Q: What is the starting design, and how does it sit?

A: It is a nanobody against FlhE, a flagellar protein from Gammaproteobacteria. Every structure and binding outcome here is computed rather than measured.

Target: MLTNKSTNYALTIPVLGPVPAGSVITSVNYSWNLSTLPSGLTVSLCHDTTATCVNVTSSKNGSVSNFNGLDANKKFIYVFRVSGSGSIFPVAYGMSDQVIVNYN

Starting nanobody, numbered sequentially: QVQLVESGGGSVQAGGSLRLSCAASGSIFSIYAAGWYRQAPGKQRELVAAINSKGSTDYADFVKGRFTISRDNAKNTVYLQMNSLKPEDTAVYYCKAAIRLSRDSPYLELYWGQGTQVTVSS

Structure prediction before any mutation:
């Protein structure tokens, strides 16, 4: 749930199932959704830490190659932020968020 | 490892009361903001009530005046007092929280609880 502007909200998507050691990413399919889309919303998808991110604000669903070659055995993080000051009204809360990692 | 654990659900007659609790377990610095959500079978999950770090509250129109959200920061727990319950309040109730794991973290971590069933009989 997003209640305040100028605040970073992180959602961790853990690695599920066995991924062989040494596997590298070949593509990432993502999906995110919020109950409302506040003006000034930014959504980033990050690999392992918030240092390596792709802006995914423009589409709730997509495929990206920006993480190709990175370790497939790392978590992903969604970061939500609404620019400005004060409260977010109505409160924006997550509906369904997914990351599907393809690897070899 | 942080978990949100809901409790206090159950069955009551129409007009009755229940108090839901959502306790954050594990090592955290604080609950920044929290909310209660509900989902009836075949319906979308919807916000019931929210509370921010300053104690300001927000309620869905359908529960205004009957439910009260509150928090106990010392116990890392959020409550929903539900009075004057109606059969249409029957749903699984979920806690969600934005949690600051450490004092200096620039990020708030988002967690859902597992849900607790509330059933209101006419």
């Amino acid at each position: 749930m997003l209640t305040n502007k100028s605040t970073n909200y992180a959602l961790t998507i853990p690695v599920l199932g066995p991924v062989p050691a040494g596997s590298v990413i070949t593509s990432v399919n993502y999906s995110w959704n919020l109950s409302t889309l506040p003006s000034g919303l930014t959504v980033s998808l990050c690999h392992d830490t918030t240092a390596t991110c792709v802006n995914v604000t423009s589409s709730k669903n997509g495929s990206v190659s920006n993480f190709n070659g990175l370790d497939a055995n790392k978590k992903f993080i969604y970061v939500f932020r609404v620019s400005g000051s004060g409260s977010i009204f109505p409160v924006a809360y997550g509906m369904s968020d997914q990351v599907i990692v393809n690897y070899n | 490892q942080v978990q949100l654990v809901e409790s206090g659900g159950g069955s009551v007659q129409a007009g009755g009361s229940l108090r839901l609790s959502c306790a954050a377990s594990g090592s955290i610095f604080s609950i920044y903001a929290a909310g209660w959500y509900r989902q009836a079978p075949g319906k979308q999950r919807e916000l019931v009530a929210a509370i921010n770090s300053k104690g300001s509250t927000d309620y869905a129109d359908f529960v205004k005046g009957r439910f009260t959200i509150s928090r106990d920061n010392a116990k890392n727990t959020v409550y929903l007092q539900m009075n004057s319950l109606k059969p249409e309040d029957t749903a699984v109730y979920y806690c969600k929280a934005a949690i600051r794991l450490s004092r200096d973290s620039p990020y708030l971590e988002l967690y859902w609880g597992q849900g607790t069933q509330v059933t209101v009989s006419s």

CDR3 runs alongside a target strand, with Leu108 and Leu110 making backbone hydrogen bonds at FlhE's Asn8 and Ala10. In CDR1, Tyr32 and Ala33 meet the target's N-terminal residues, while framework Tyr37 and Leu47 lie against its Tyr93.

Q: What does Leu110→Arg do?

A: The mutant is a much poorer predicted binder, with no reliable pose. Leucine rests against FlhE's Tyr9, Ala10 and Leu11, a largely nonpolar patch that probably accommodates a long, positive side chain badly.

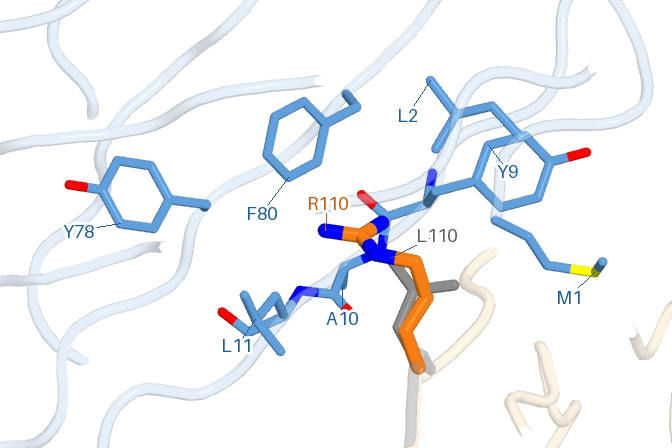
Leu110→Arg overlaid on the earlier pose near target Tyr9, Ala10 and Leu11, with the old side chain gray, the new one orange and target residues blue. The close-ups each come from a single predicted structure, whose polar contacts are dashed; the text goes by what most predictions agree on, which may be fewer bonds.

Q: And Ala50→Trp + Ala98→Val + Tyr107→Trp?

A: This is a far poorer predicted binder and cannot be placed with confidence. In the starting design, CDR2's Ala50 grazes target Met1 and Val91, and CDR3's Ala98 meets target Tyr9. Tyr107 contacts FlhE's Asn8, Ala10 and Val79 and hydrogen-bonds to its Thr50. Each replacement is bulkier, so crowding is plausible, but none can be singled out.

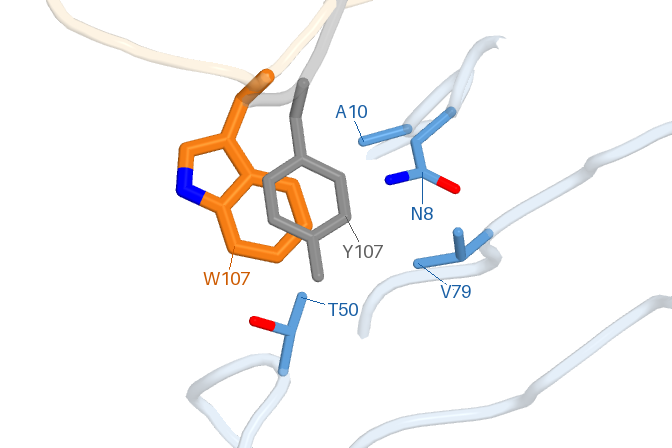
Tyr107→Trp overlaid on the earlier pose near target Asn8, Ala10, Thr50 and Val79.

Q: How about Ala33→Ser?

A: It gives a better predicted binder and becomes the current lead. Alanine sits against FlhE's Met1 and Thr3, whereas serine only brushes them. A small hydroxyl may suit the polar groups there, though the contacts do not explain the gain.

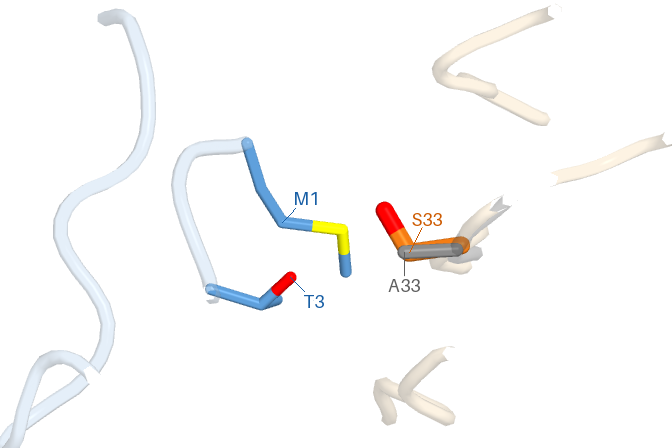
Ala33→Ser beside target Met1 and Thr3.

Q: What happens with Leu110→Glu?

A: The result is a poorer predicted binder. Glutamate keeps the backbone bond to target Ala10 and adds a hydrogen bond to the backbone of target Met1. That apparently fails to repay the loss of leucine's nonpolar packing.

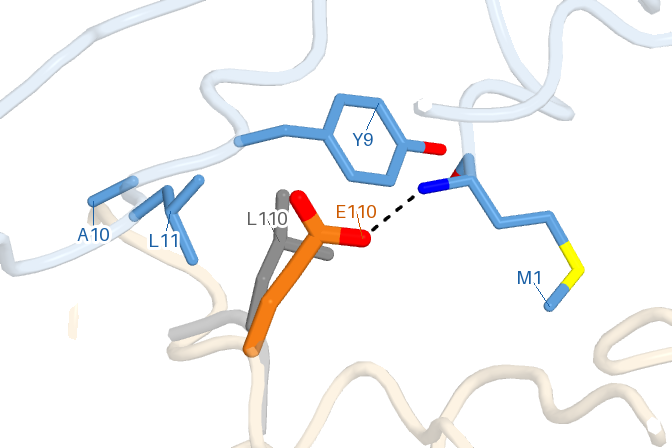
Leu110→Glu near target Met1, Tyr9, Ala10 and Leu11.

Q: What about Ser53→Asn + Ala98→Phe + Leu108→Tyr?

A: Together they make a much poorer predicted binder, without a dependable pose. In the current lead, CDR2's Ser53 skims FlhE's Asn4, while Ala98 and Leu108 both touch its Tyr9. Two new rings might crowd that tyrosine, but this mutant cannot separate the causes.

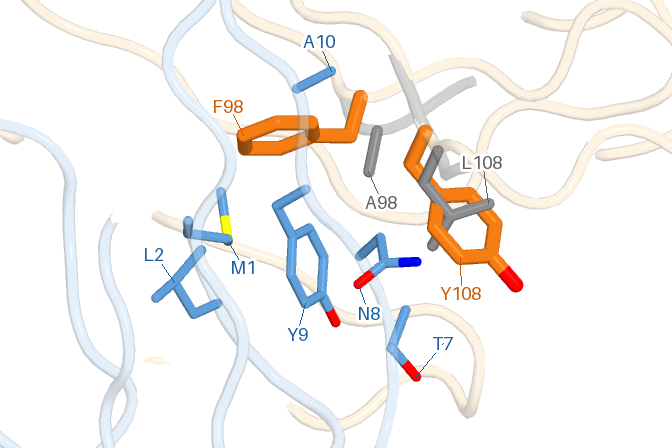
Leu108→Tyr and Ala98→Phe near target Met1, Thr7 and Tyr9.

Q: And Ser56→Arg + Ala98→Phe + Leu108→Tyr?

A: Again the mutant is a far poorer predicted binder with an uncertain pose. Ser56, in CDR2, has no lasting target contact to lose, so suspicion falls on the aromatic pair shared with the previous mutant.

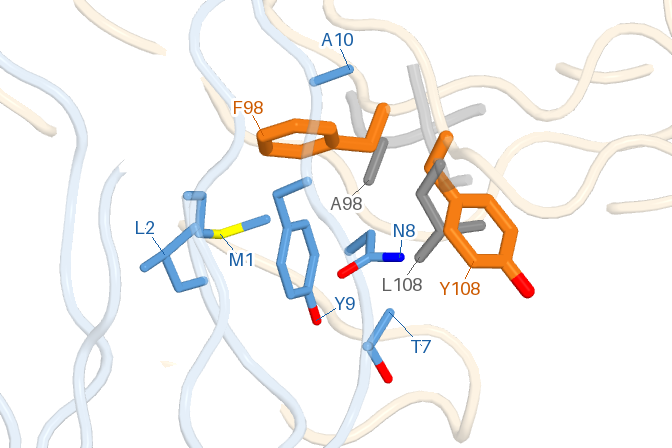
Leu108→Tyr and Ala98→Phe near target Asn8, Tyr9 and Ala10.

Q: What does Ser53→Ile do?

A: It is a comparable predicted binder, and the current lead stays. Serine's faint touch on target Asn4 disappears, and the nonpolar isoleucine finds no steady partner. Little seems to be lost or gained.

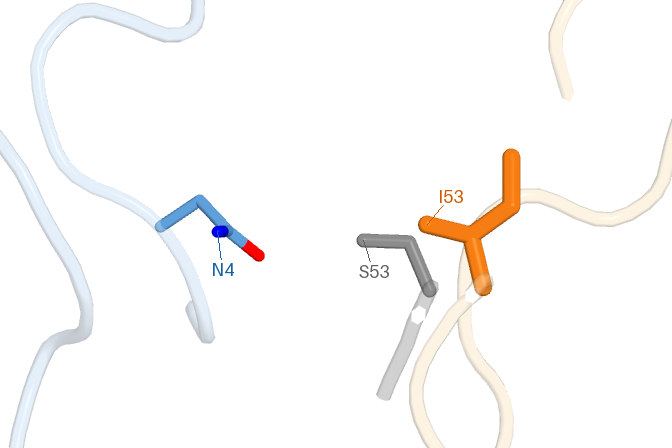
Ser53→Ile near target Asn4.

Q: How does Tyr32→Val + Ser33→Arg + Tyr107→Phe fare?

A: It is a much poorer predicted binder, and no trustworthy pose emerges. The substitutions remove the ring lying against FlhE's Asn4, put a large charged residue beside its Met1 and Thr3, and delete the hydroxyl that could bond to its Thr50. Any of these might contribute.

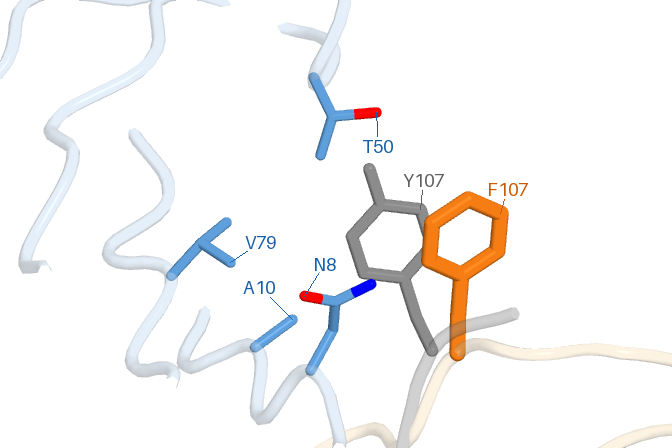
Tyr107→Phe overlaid on the earlier pose near target Asn8, Ala10, Thr50 and Val79.

Q: And Ala98→Phe alone?

A: That yields a far poorer predicted binder, with its placement unresolved. Alanine fits against target Tyr9, and a ring seems hard to accommodate with the present neighbours. This substitution could by itself account for both earlier setbacks that include it.

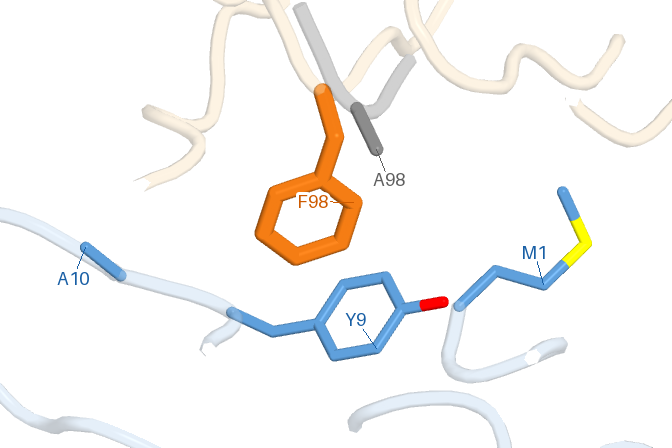
Ala98→Phe near target Met1, Tyr9 and Ala10.

Q: What about Leu108→Tyr alone?

A: The mutant is a poorer predicted binder. Tyrosine keeps leucine's packing on FlhE's Thr7 and Tyr9, as well as the backbone bonds. Elsewhere, the binder's Ala50 and Asp58 gain contact with target Tyr93, and Leu110 with target Phe80, so the contacts leave the decline unexplained.

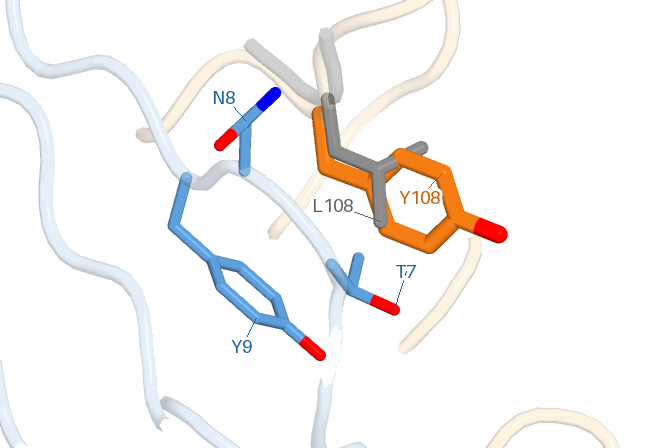
Leu108→Tyr beside target Thr7, Asn8 and Tyr9.

Q: What comes of Ser53→Asn + Glu109→Trp + Leu110→Glu?

A: A better predicted binder results, and it takes over as the current lead. Asn53 hydrogen-bonds to target Asn4. Where Glu109 only grazes the surface, tryptophan lays its broad ring against FlhE's Ala10, Thr50 and Ile77. Glu110 bonds to the backbone of target Met1, this time also packing against target Tyr9 and Leu11. Tyr107 loses its hydrogen bond to target Thr50. Since Glu110 alone is unfavorable, its companions probably compensate for it or improve its fit.

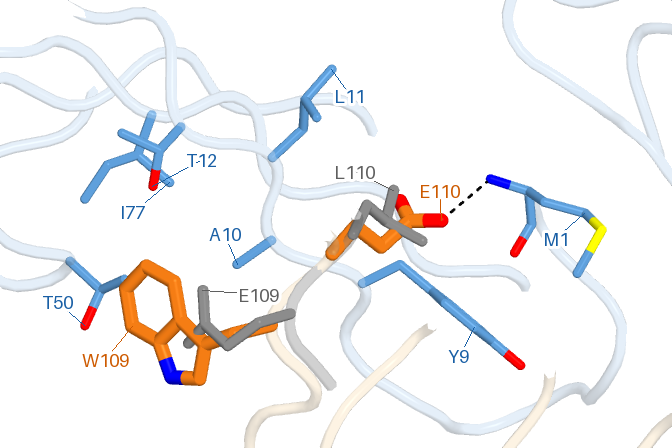
Leu110→Glu and Glu109→Trp near target Met1, Ala10, Leu11, Thr50 and Ile77.

Q: And Tyr32→Phe + Ala34→Ser + Asp58→Met?

A: As a predicted binder it is about level, so none of these is kept. Phe32 still rests on target Asn4, suggesting the hydroxyl matters little here, and Ser34, like alanine, only brushes target Met1. In CDR2, Met58 trades aspartate's contact with FlhE's Val91 for its Tyr93. Meanwhile Ser33 lets go of target Thr3, and Tyr37 of target Met1.

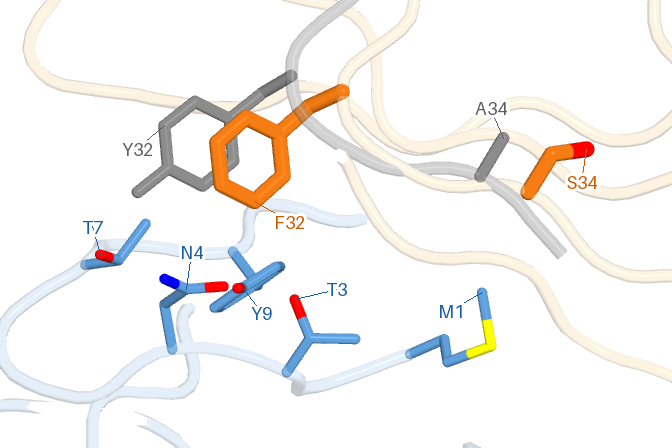
Tyr32→Phe and Ala34→Ser near target Met1, Thr3 and Asn4.

Q: What does Ala98→Phe do in the current lead?

A: Here it makes a better predicted binder and is carried forward. The pose shifts, and the ring contacts FlhE's Met1 as well as its Tyr9, both good partners for an aromatic group. Tyr32 switches from packing to hydrogen bonding with target Asn4, Asp58 bonds to target Tyr93, and Ser33 releases target Thr3. Only positions 53, 109 and 110 differ from the earlier single Phe98 mutant, so those changes seem to let the ring fit.

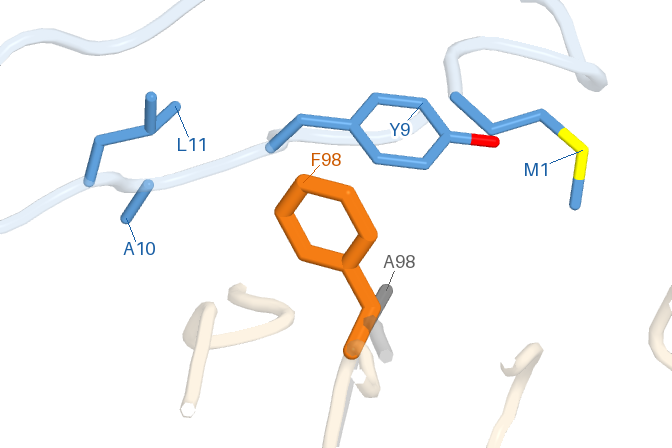
Ala98→Phe near target Met1, Tyr9, Ala10 and Leu11.

Q: How about Tyr32→Asn?

A: This mutant is a better predicted binder and is the new current lead. Tyrosine's hydrogen bond to FlhE's Asn4 gives way to light contact with its Thr3, Asn4 and Tyr9. Ser33 now sits against target Met1 and bonds to its backbone, while the binder's Ala50 meets target Tyr93. The smaller residue may let CDR1 settle closer.

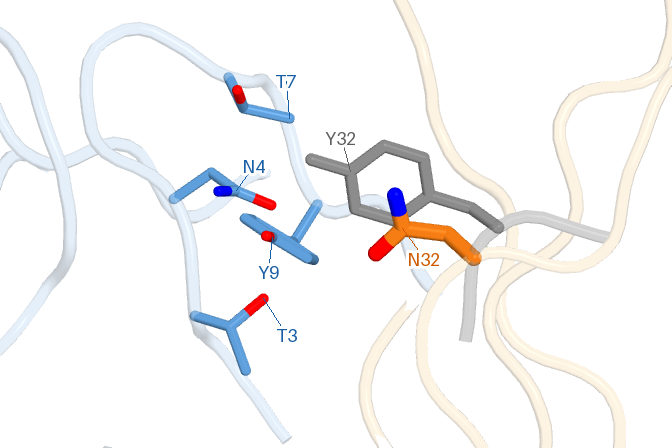
Tyr32→Asn near target Thr3, Asn4, Thr7 and Tyr9.

Q: And Phe98→Ala?

A: The reversion is a much poorer predicted binder. Phenylalanine reaches FlhE's Leu2 and Tyr9, but alanine reaches only the tyrosine. New hydrogen bonds from Tyr37 and Glu110 to the target's backbone do not compensate, suggesting that this interface now depends on the ring to fill the space.

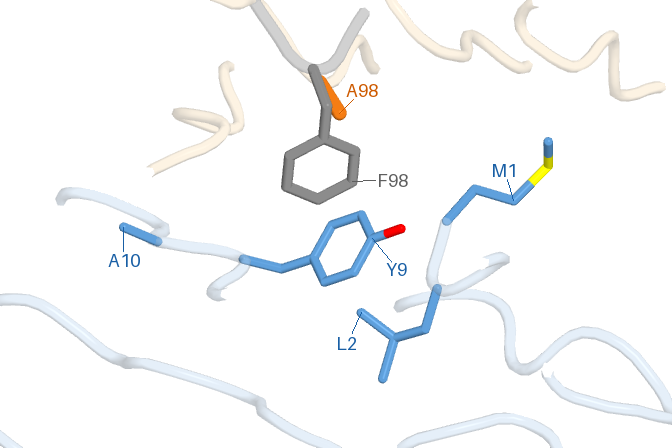
Phe98→Ala near target Met1, Leu2, Tyr9 and Ala10.

Q: What does Ser56→Arg + Ser105→Asp + Leu108→Tyr do?

A: It produces a better predicted binder, and all three substitutions stay. Unlike serine, the long Arg56 reaches a target loop, lying along Ser87 and Phe89 and bonding to the backbone of Ile88. CDR3's position 105 has no steady contact before or after. Tyr108 keeps the backbone bonds and target Thr7 but leaves target Tyr9, while Asn32 gains hydrogen bonds to that tyrosine and to target Thr3. The binder's Ala50 and Asp58 lose their links to target Tyr93, and Phe98 leaves target Leu2. Arg56 is a plausible contributor, but its effect is not isolated.

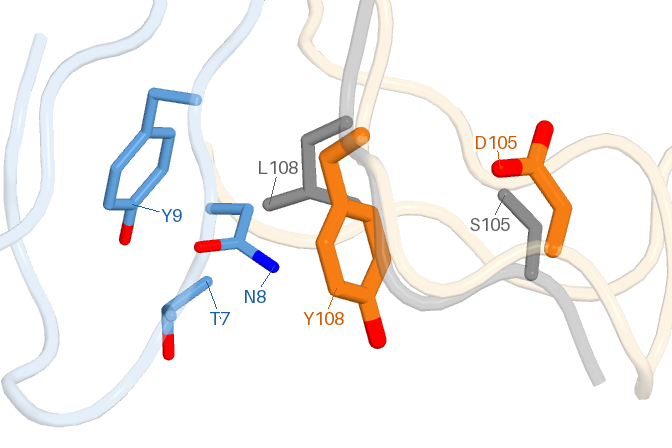
Leu108→Tyr and Ser105→Asp, with target Thr7, Asn8 and Tyr9.

Q: Which design is best overall?

A: That last mutant, a far better predicted binder than the start, with a confidently modelled interface. It carries Tyr32→Asn + Ala33→Ser + Ser53→Asn + Ser56→Arg + Ala98→Phe + Ser105→Asp + Leu108→Tyr + Glu109→Trp + Leu110→Glu.

Final nanobody: QVQLVESGGGSVQAGGSLRLSCAASGSIFSINSAGWYRQAPGKQRELVAAINNKGRTDYADFVKGRFTISRDNAKNTVYLQMNSLKPEDTAVYYCKAFIRLSRDDPYYWEYWGQGTQVTVSS

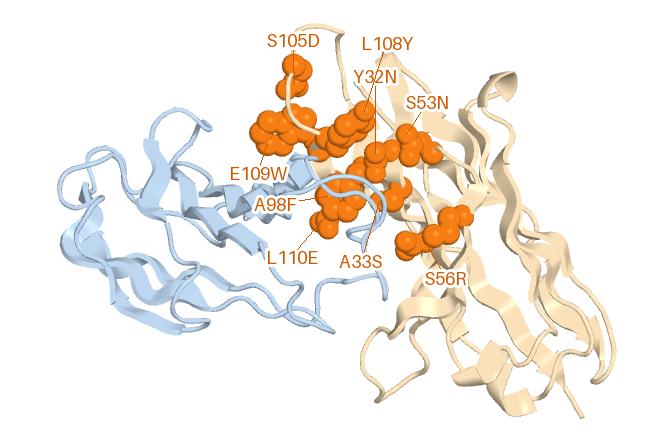
The final complex, with the target pale blue, the binder pale orange and side chains that differ from the start as orange spheres.

Q: What does this target want from a binder?

A: The predictions favor a CDR3 whose positions 108 and 110 pair with FlhE's backbone at Asn8 and Ala10. Beside them, Tyr107 and Trp109 spread aromatic rings over the target's Ala10, Thr50, Ile77 and Val79. Small polar residues at 32 and 33 suit the target's N-terminus, and the favored combinations include Asn53 at FlhE's Asn4 and Arg56 at its Phe89 loop.

Phenylalanine at 98, against target Met1 and Tyr9, is favored only with Asn53, Trp109 and Glu110 in place, and should then be kept. The predictions argue against arginine at 110, and against introducing Glu110 or Tyr108 alone into the early design, since both appear in better predicted binders only alongside other substitutions.